Biochemist: The target is a bacterial ImmA/IrrE family metallo-endopeptidase: MTDRAIQEARNLLAAADYPLPINVEAIAHRLGISVRMQELEEHVSGVLVIKGASAVIGVNGAHHLHRQRFTIAHEIGHYQLHRTSAQLFVDAAPVFFRDGRSAEGVNAQEIEANAFAAELLMPEAMLRDLFQRQPVDVFDDAALRRLASQFGVSPQALAIRLTKLGLVPV

The starting minibinder is: MLKDKELEEKIMKVYSEVNKAFLKEGKYDEAVELLFEFRKVKKEYKSEKSKFKSEEEVFDALKSILKNLKKKLQ

The predicted pose of the binder on its target:
Amino acid sequence: MTDRAIQEARNLLAAADYPLPINVEAIAHRLGISVRMQELEEHVSGVLVIKGASAVIGVNGAHHLHRQRFTIAHEIGHYQLHRTSAQLFVDAAPVFFRDGRSAEGVNAQEIEANAFAAELLMPEAMLRDLFQRQPVDVFDDAALRRLASQFGVSPQALAIRLTKLGLVPV
Amino acid sequence: MLKDKELEEKIMKVYSEVNKAFLKEGKYDEAVELLFEFRKVKKEYKSEKSKFKSEEEVFDALKSILKNLKKKLQ
């Protein structure tokens, strides 16, 4: 279900040298996407607006940096995976900003965009390499904070990522 | 007893085994729920004012969490 999303994220990462933390704004810029901090409703994380061959990501300027980075990666995912189906995407918002698609269809695209963002920000290959050298206990807050800082994500996002990848100490 | 390194190892082993089972079945949301519920229990037993009076109470809490999640493996 998310294999295409993961592969698209890996393709973007392979197209250039992106040291940690992954510079998602540079990736957006390379794709012709402008990233702008916007004054948005608190519950709205971001929006993607597609204008022909170009696009704009609006990011909620009031949100924490780690949430902003995930939002940017998520909207890049919509651009890479879903741009033929819609010209406007609103993240974490009530359904009234959707293009009229069913709630089921929106949920599937959001799942793909989240999988894309997770792979883009926290590449599985990099995590497995680091974990092999020094396994991280998902219950050790200090260890999580240190590793999460390398990826430029919240400790909670990293814990979720490690859990879904099955990277837990034995 | 509740801050025993051995207790923490037992909790991690249970977590790892159940997490693996959920992932094998493609139950990723359940694996994430497991993570957060176990983190709550671990934080409580390590706190200075822990409500857990014994190792048995800790495992009773974990068993309750697992009971709620187990039906999602089928």

Structural biologist: The complex structures, and the binding effects judged from them, are all computed rather than measured.

Biochemist: I'm worried L23N+K42Y might wreck binding. Should I be?

Structural biologist: Yes, binding is predicted to worsen. Originally, the binder's L23 in helix 1 rests against target K164, while K42 in helix 2 forms a salt bridge with target D137 and touches F139. The candidate cannot be placed reliably. Losing either the hydrophobic contact or the charge could be responsible.

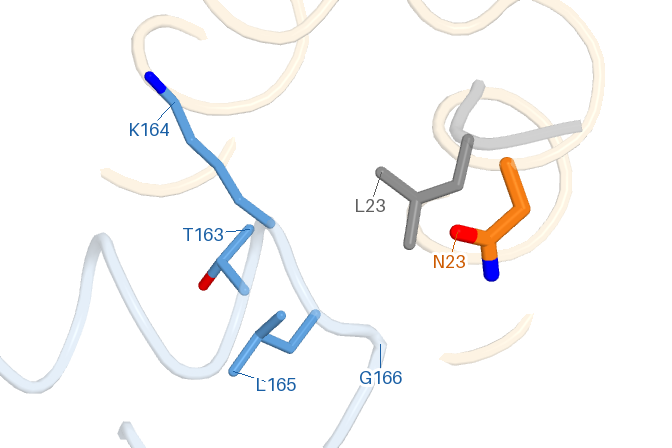
L23N, overlaid on the earlier pose near target T163 and K164, with the old side chain gray, the new one orange and target residues blue. Here and below, any dashes link polar atoms that lie close in one sampled model; the description keeps to bonds found in a majority of the models.

Biochemist: Does the N19Y variant retain less affinity than the running best?

Structural biologist: Yes, it is predicted to retain less. The binder's N19, in helix 1, only grazes target T163, G166 and V168. Tyrosine yields no dependable pose, and the contacts don't explain why. We keep the starting design.

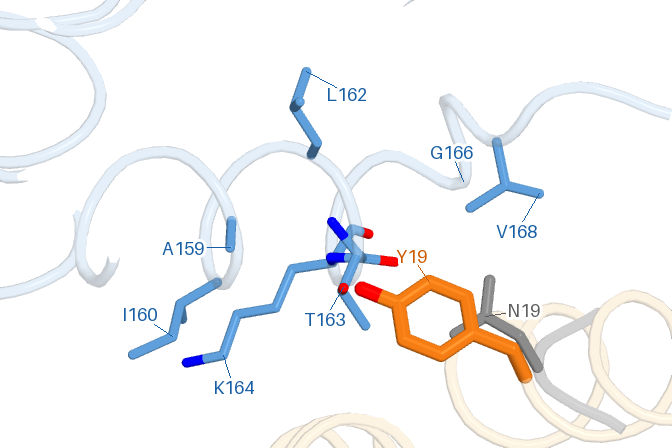
N19Y, overlaid on the earlier pose near target T163, G166 and V168.

Biochemist: Verdict on S16G+Y28K?

Structural biologist: Strongly beneficial in the prediction, so this becomes the running best. In helix 2, Y28 merely brushes target K164, whereas lysine packs against it, presumably through its hydrocarbon stem. Serine and glycine at 16 both skim target V168, P169 and V170. The binder's M12 gains contact with target D137 and P169, and its N19 with V168, though its Y15 loses V138 and a hydrogen bond to T163. Glycine may let helix 1 settle differently, but neither mutation can be credited alone.

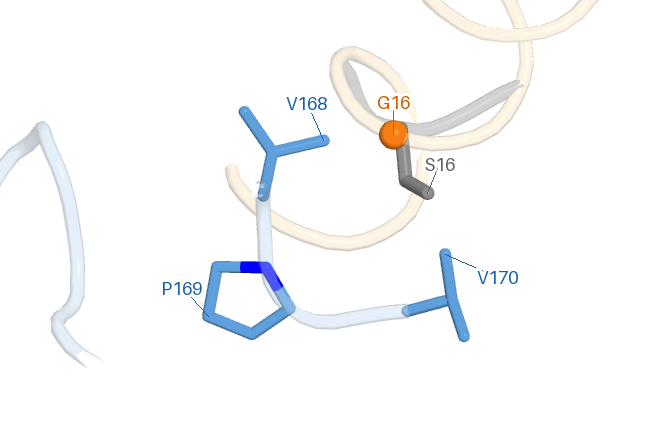
S16G beside target V168, P169 and V170.

Biochemist: Is this binder improved by L23M?

Structural biologist: It appears so in the model, and we carry it forward. Both side chains lie against target K164, and flexible methionine may fit that lysine's stem better. The contacts don't really explain the gain, since the binder's M12 gives up target D137 and P169, and its N19 loses a hydrogen bond to T163.

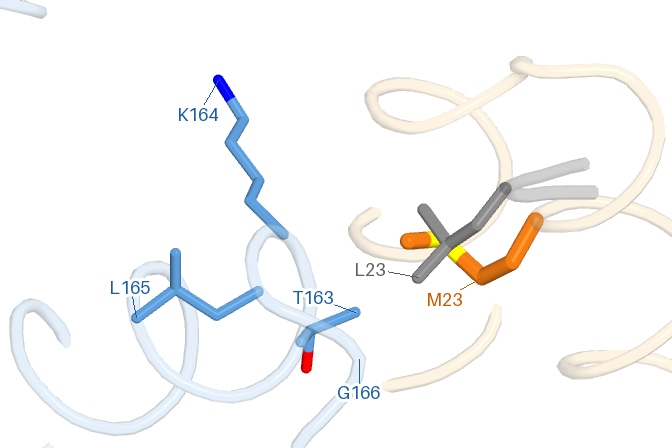
L23M beside target T163 and K164.

Biochemist: Classify A31Q+E33R+L35F as affinity-enhancing, affinity-reducing or neutral.

Structural biologist: Affinity-reducing, as computed. All are in helix 2. Q31 hydrogen-bonds to the backbone of target T163, which alanine hardly reached, and F35 adds I160 to leucine's contacts with V138, F139 and A159. However, R33 puts a positive charge beside target R101, where glutamate had no steady partner. The binder's M23 and D29 also lose target K164, and its V32 loses I160. Repulsion and those losses may outweigh the gains.

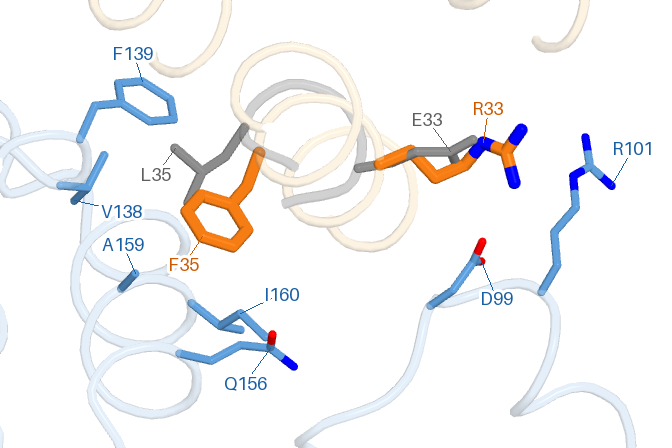
L35F and E33R, with target R101, V138, F139, A159 and I160.

Biochemist: Should I worry that V32I+K43R might wreck binding?

Structural biologist: Yes, predicted binding falls sharply, with no reliable pose. In helix 2, V32 nestles against target I160, T163 and K164, while K43 barely reaches D141. Isoleucine might crowd a snug site, but I can't separate its effect from arginine's.

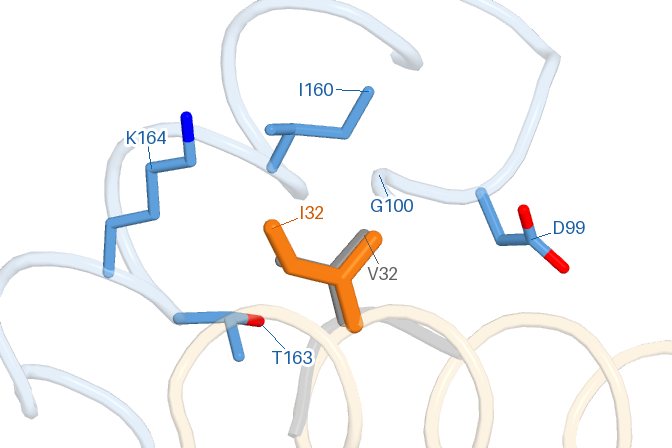
V32I beside target I160, T163 and K164.

Biochemist: Does K42N leave less affinity than the running best has?

Structural biologist: Yes, far less is expected. The binder's K42 lies against target F139 and hydrogen-bonds to its backbone. Asparagine keeps the contact but loses the bond. The binder's L35 also leaves F139, and its E8 approaches the like-charged target D137. A short polar side chain probably covers the ring poorly.

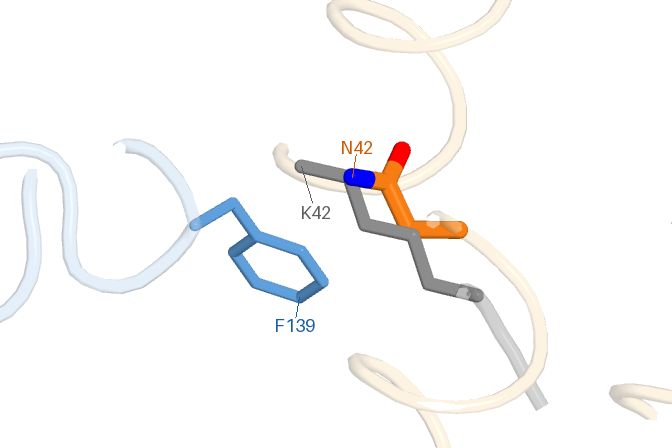
K42N beside target F139.

Biochemist: Verdict on M12H+E33A?

Structural biologist: Very detrimental in the model, which finds no convincing placement. The binder's M12, in helix 1, leans on target F139, while its E33 has no steady partner. That casts suspicion on replacing a flexible chain with a rigid, polar ring, although alanine could contribute.

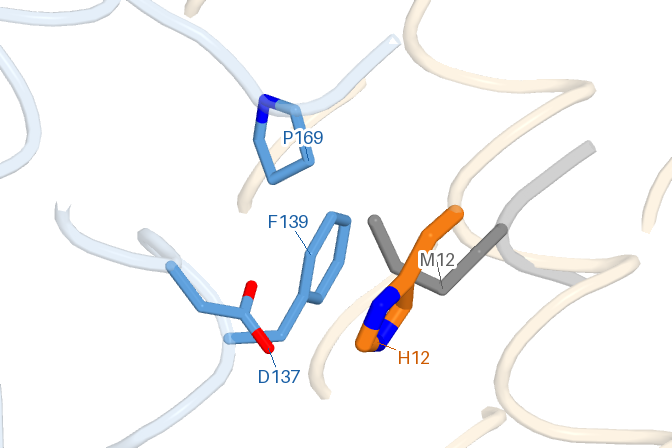
M12H near target D137, F139 and P169.

Biochemist: Is the binder improved by Y15H?

Structural biologist: It appears not; predicted binding worsens greatly. Y15, in helix 1, sits against target F139, and the histidine candidate has no trustworthy pose. The smaller ring may supply too little packing in these surroundings.

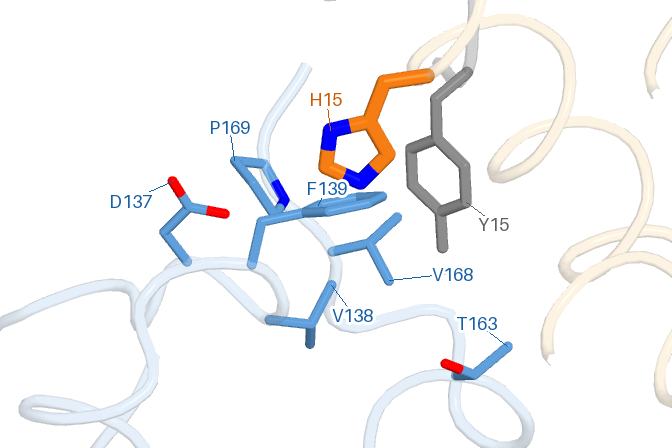
Y15H, overlaid on the earlier pose near target V138, F139 and T163.

Biochemist: How would you classify Y15H+N19Y+K42F?

Structural biologist: Affinity-enhancing by prediction, making it the running best. H15 keeps tyrosine's contact with target F139. Where N19 only skimmed the surface, Y19 packs against target T163 and V168 and hydrogen-bonds to the T163 backbone. F42 gives up lysine's hydrogen bond but sets an aromatic ring against F139, and the binder's K20 reaches target V170.

Y15H and N19Y each fared worse alone, the latter in the starting design. Perhaps the smaller ring at 15 makes room for the larger one a helical turn away, or F42 compensates for both.

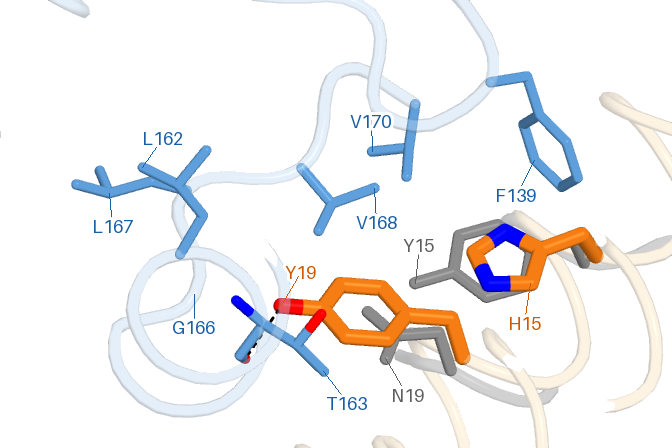
N19Y and Y15H, with target F139, T163 and V168.

Biochemist: I'm worried about E25N+F59M wrecking binding. Should I be?

Structural biologist: No, it seems to leave predicted binding about the same. Neither position 25 in helix 1 nor 59 in helix 3 steadily touches the target, before or after. The running best stays.

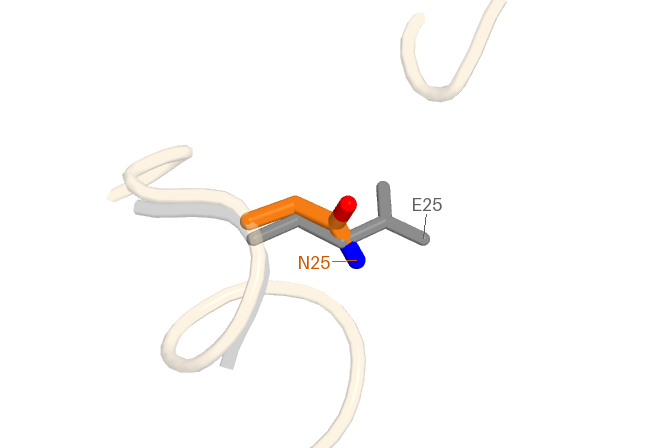
E25N, with no target residue close enough to draw.

Biochemist: Does F42L+K43L retain less affinity than the running best?

Structural biologist: Yes, much less in the model. L42 still touches target F139, but without an aromatic face. The binder's K43 now has a salt bridge to target D141, and leucine replaces it with a greasy group against that carboxylate. Either change could be costly.

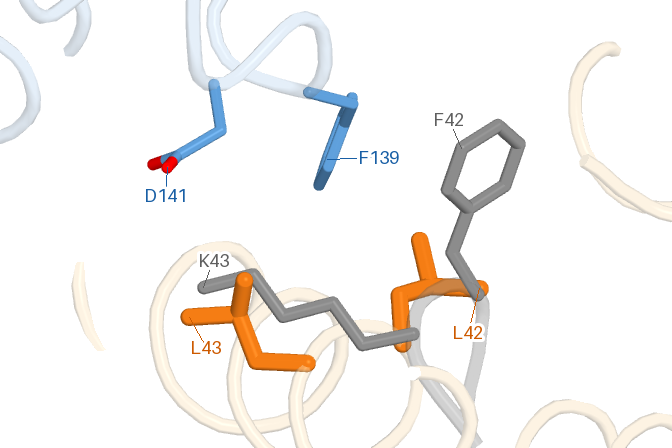
F42L and K43L beside target F139 and D141.

Biochemist: Verdict on Y19F+K28M+L35I?

Structural biologist: Severely detrimental, as computed, and the pose is uncertain. Phenylalanine lacks the hydroxyl that presumably bonds the binder's Y19 to target T163. Methionine removes the charge from K28, which rests on target K164. Isoleucine branches closer to the backbone than L35, which fits against target V138, F139 and A159. The blame can't be apportioned.

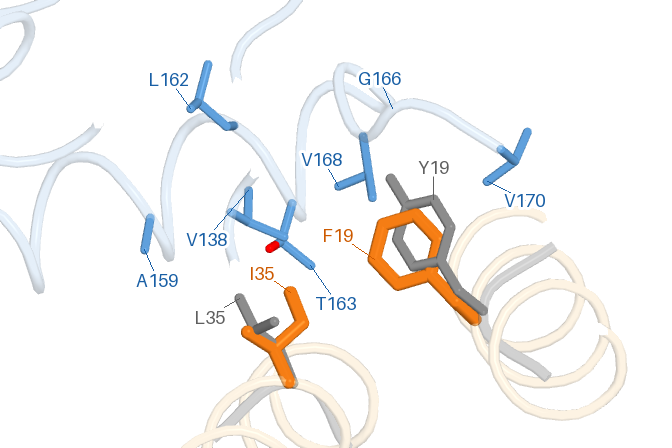
Y19F and L35I, overlaid on the earlier pose near target V138, A159, T163 and V168.

Biochemist: Is this binder improved by K28R+F38Y+R39K?

Structural biologist: It appears not; modelled binding worsens. R28 trades packing on target K164 for a hydrogen bond to its backbone, and Y38 touches F139 as phenylalanine did. K39 preserves arginine's bond to the target V138 backbone, its F139 contact and its D141 salt bridge. The neighboring binder residue K43 loses its own bridge to D141, though, which may explain the decline.

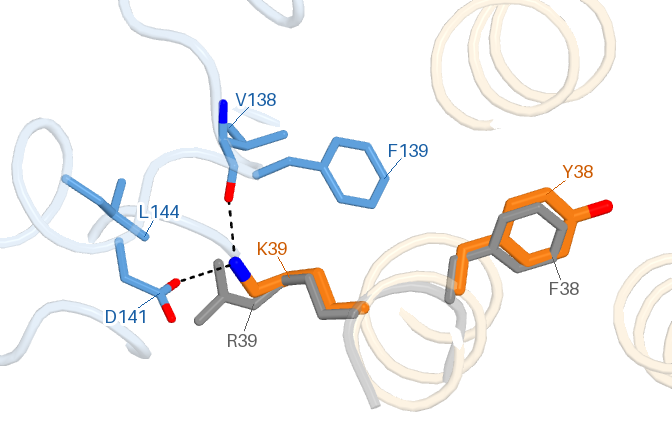
R39K and F38Y, with target V138, F139 and D141.

Biochemist: Classify E6K+M12K for me.

Structural biologist: Affinity-enhancing in the prediction, so both are kept. Position 6, in helix 1, has no steady target contact either way. K12 preserves methionine's packing on target F139 and adds a salt bridge to D137. A hydrocarbon stem with a charged tip suits that pair, making M12K the likelier contributor, though it isn't isolated.

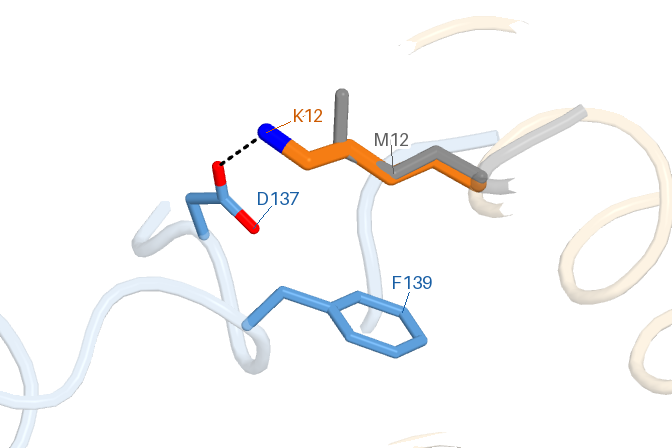
M12K beside target D137 and F139.

Biochemist: Which design is best overall?

Structural biologist: That candidate, with a confident modelled interface and far better predicted binding than the start. It carries E6K+M12K+Y15H+S16G+N19Y+L23M+Y28K+K42F: MLKDKKLEEKIKKVHGEVYKAFMKEGKKDEAVELLFEFRKVFKEYKSEKSKFKSEEEVFDALKSILKNLKKKLQ

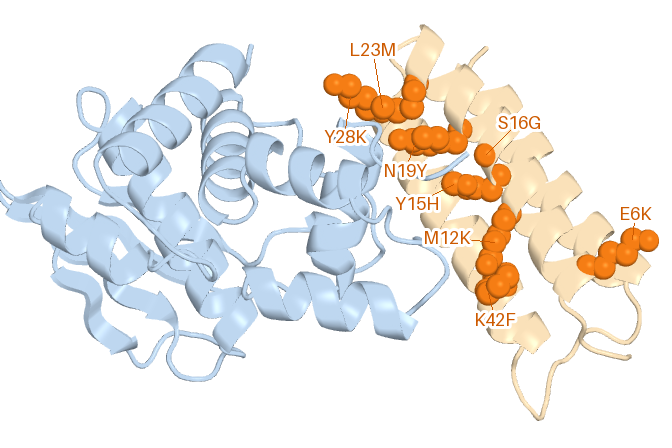
The final complex, with the target pale blue, the binder pale orange and side chains that differ from the start as orange spheres.

Biochemist: What does this target want from a binder?

Structural biologist: The predictions favor surrounding target F139 with rings and long hydrocarbon chains, here the binder's K12, H15, L35, F38, R39 and F42. Positive tips suit the acids nearby: binder K12 pairs with target D137, and binder R39 and K43 with D141.

Along the target's Q156 to K164 helix, they favor hydrophobic packing from binder M23, V32 and F36, with D29 pairing with target K164. Binder Y19 adds packing and a backbone hydrogen bond at target T163, but is favored only in company with H15 and F42. G16 and K28 likewise earn their place together.

The predictions discourage asparagine at binder position 42 and, less certainly, a positive charge at 33 facing target R101, or losing the bridge from 43. Even conservative swaps at 32, 35 and 39 deserve caution, since each appears only in combinations predicted to bind worse.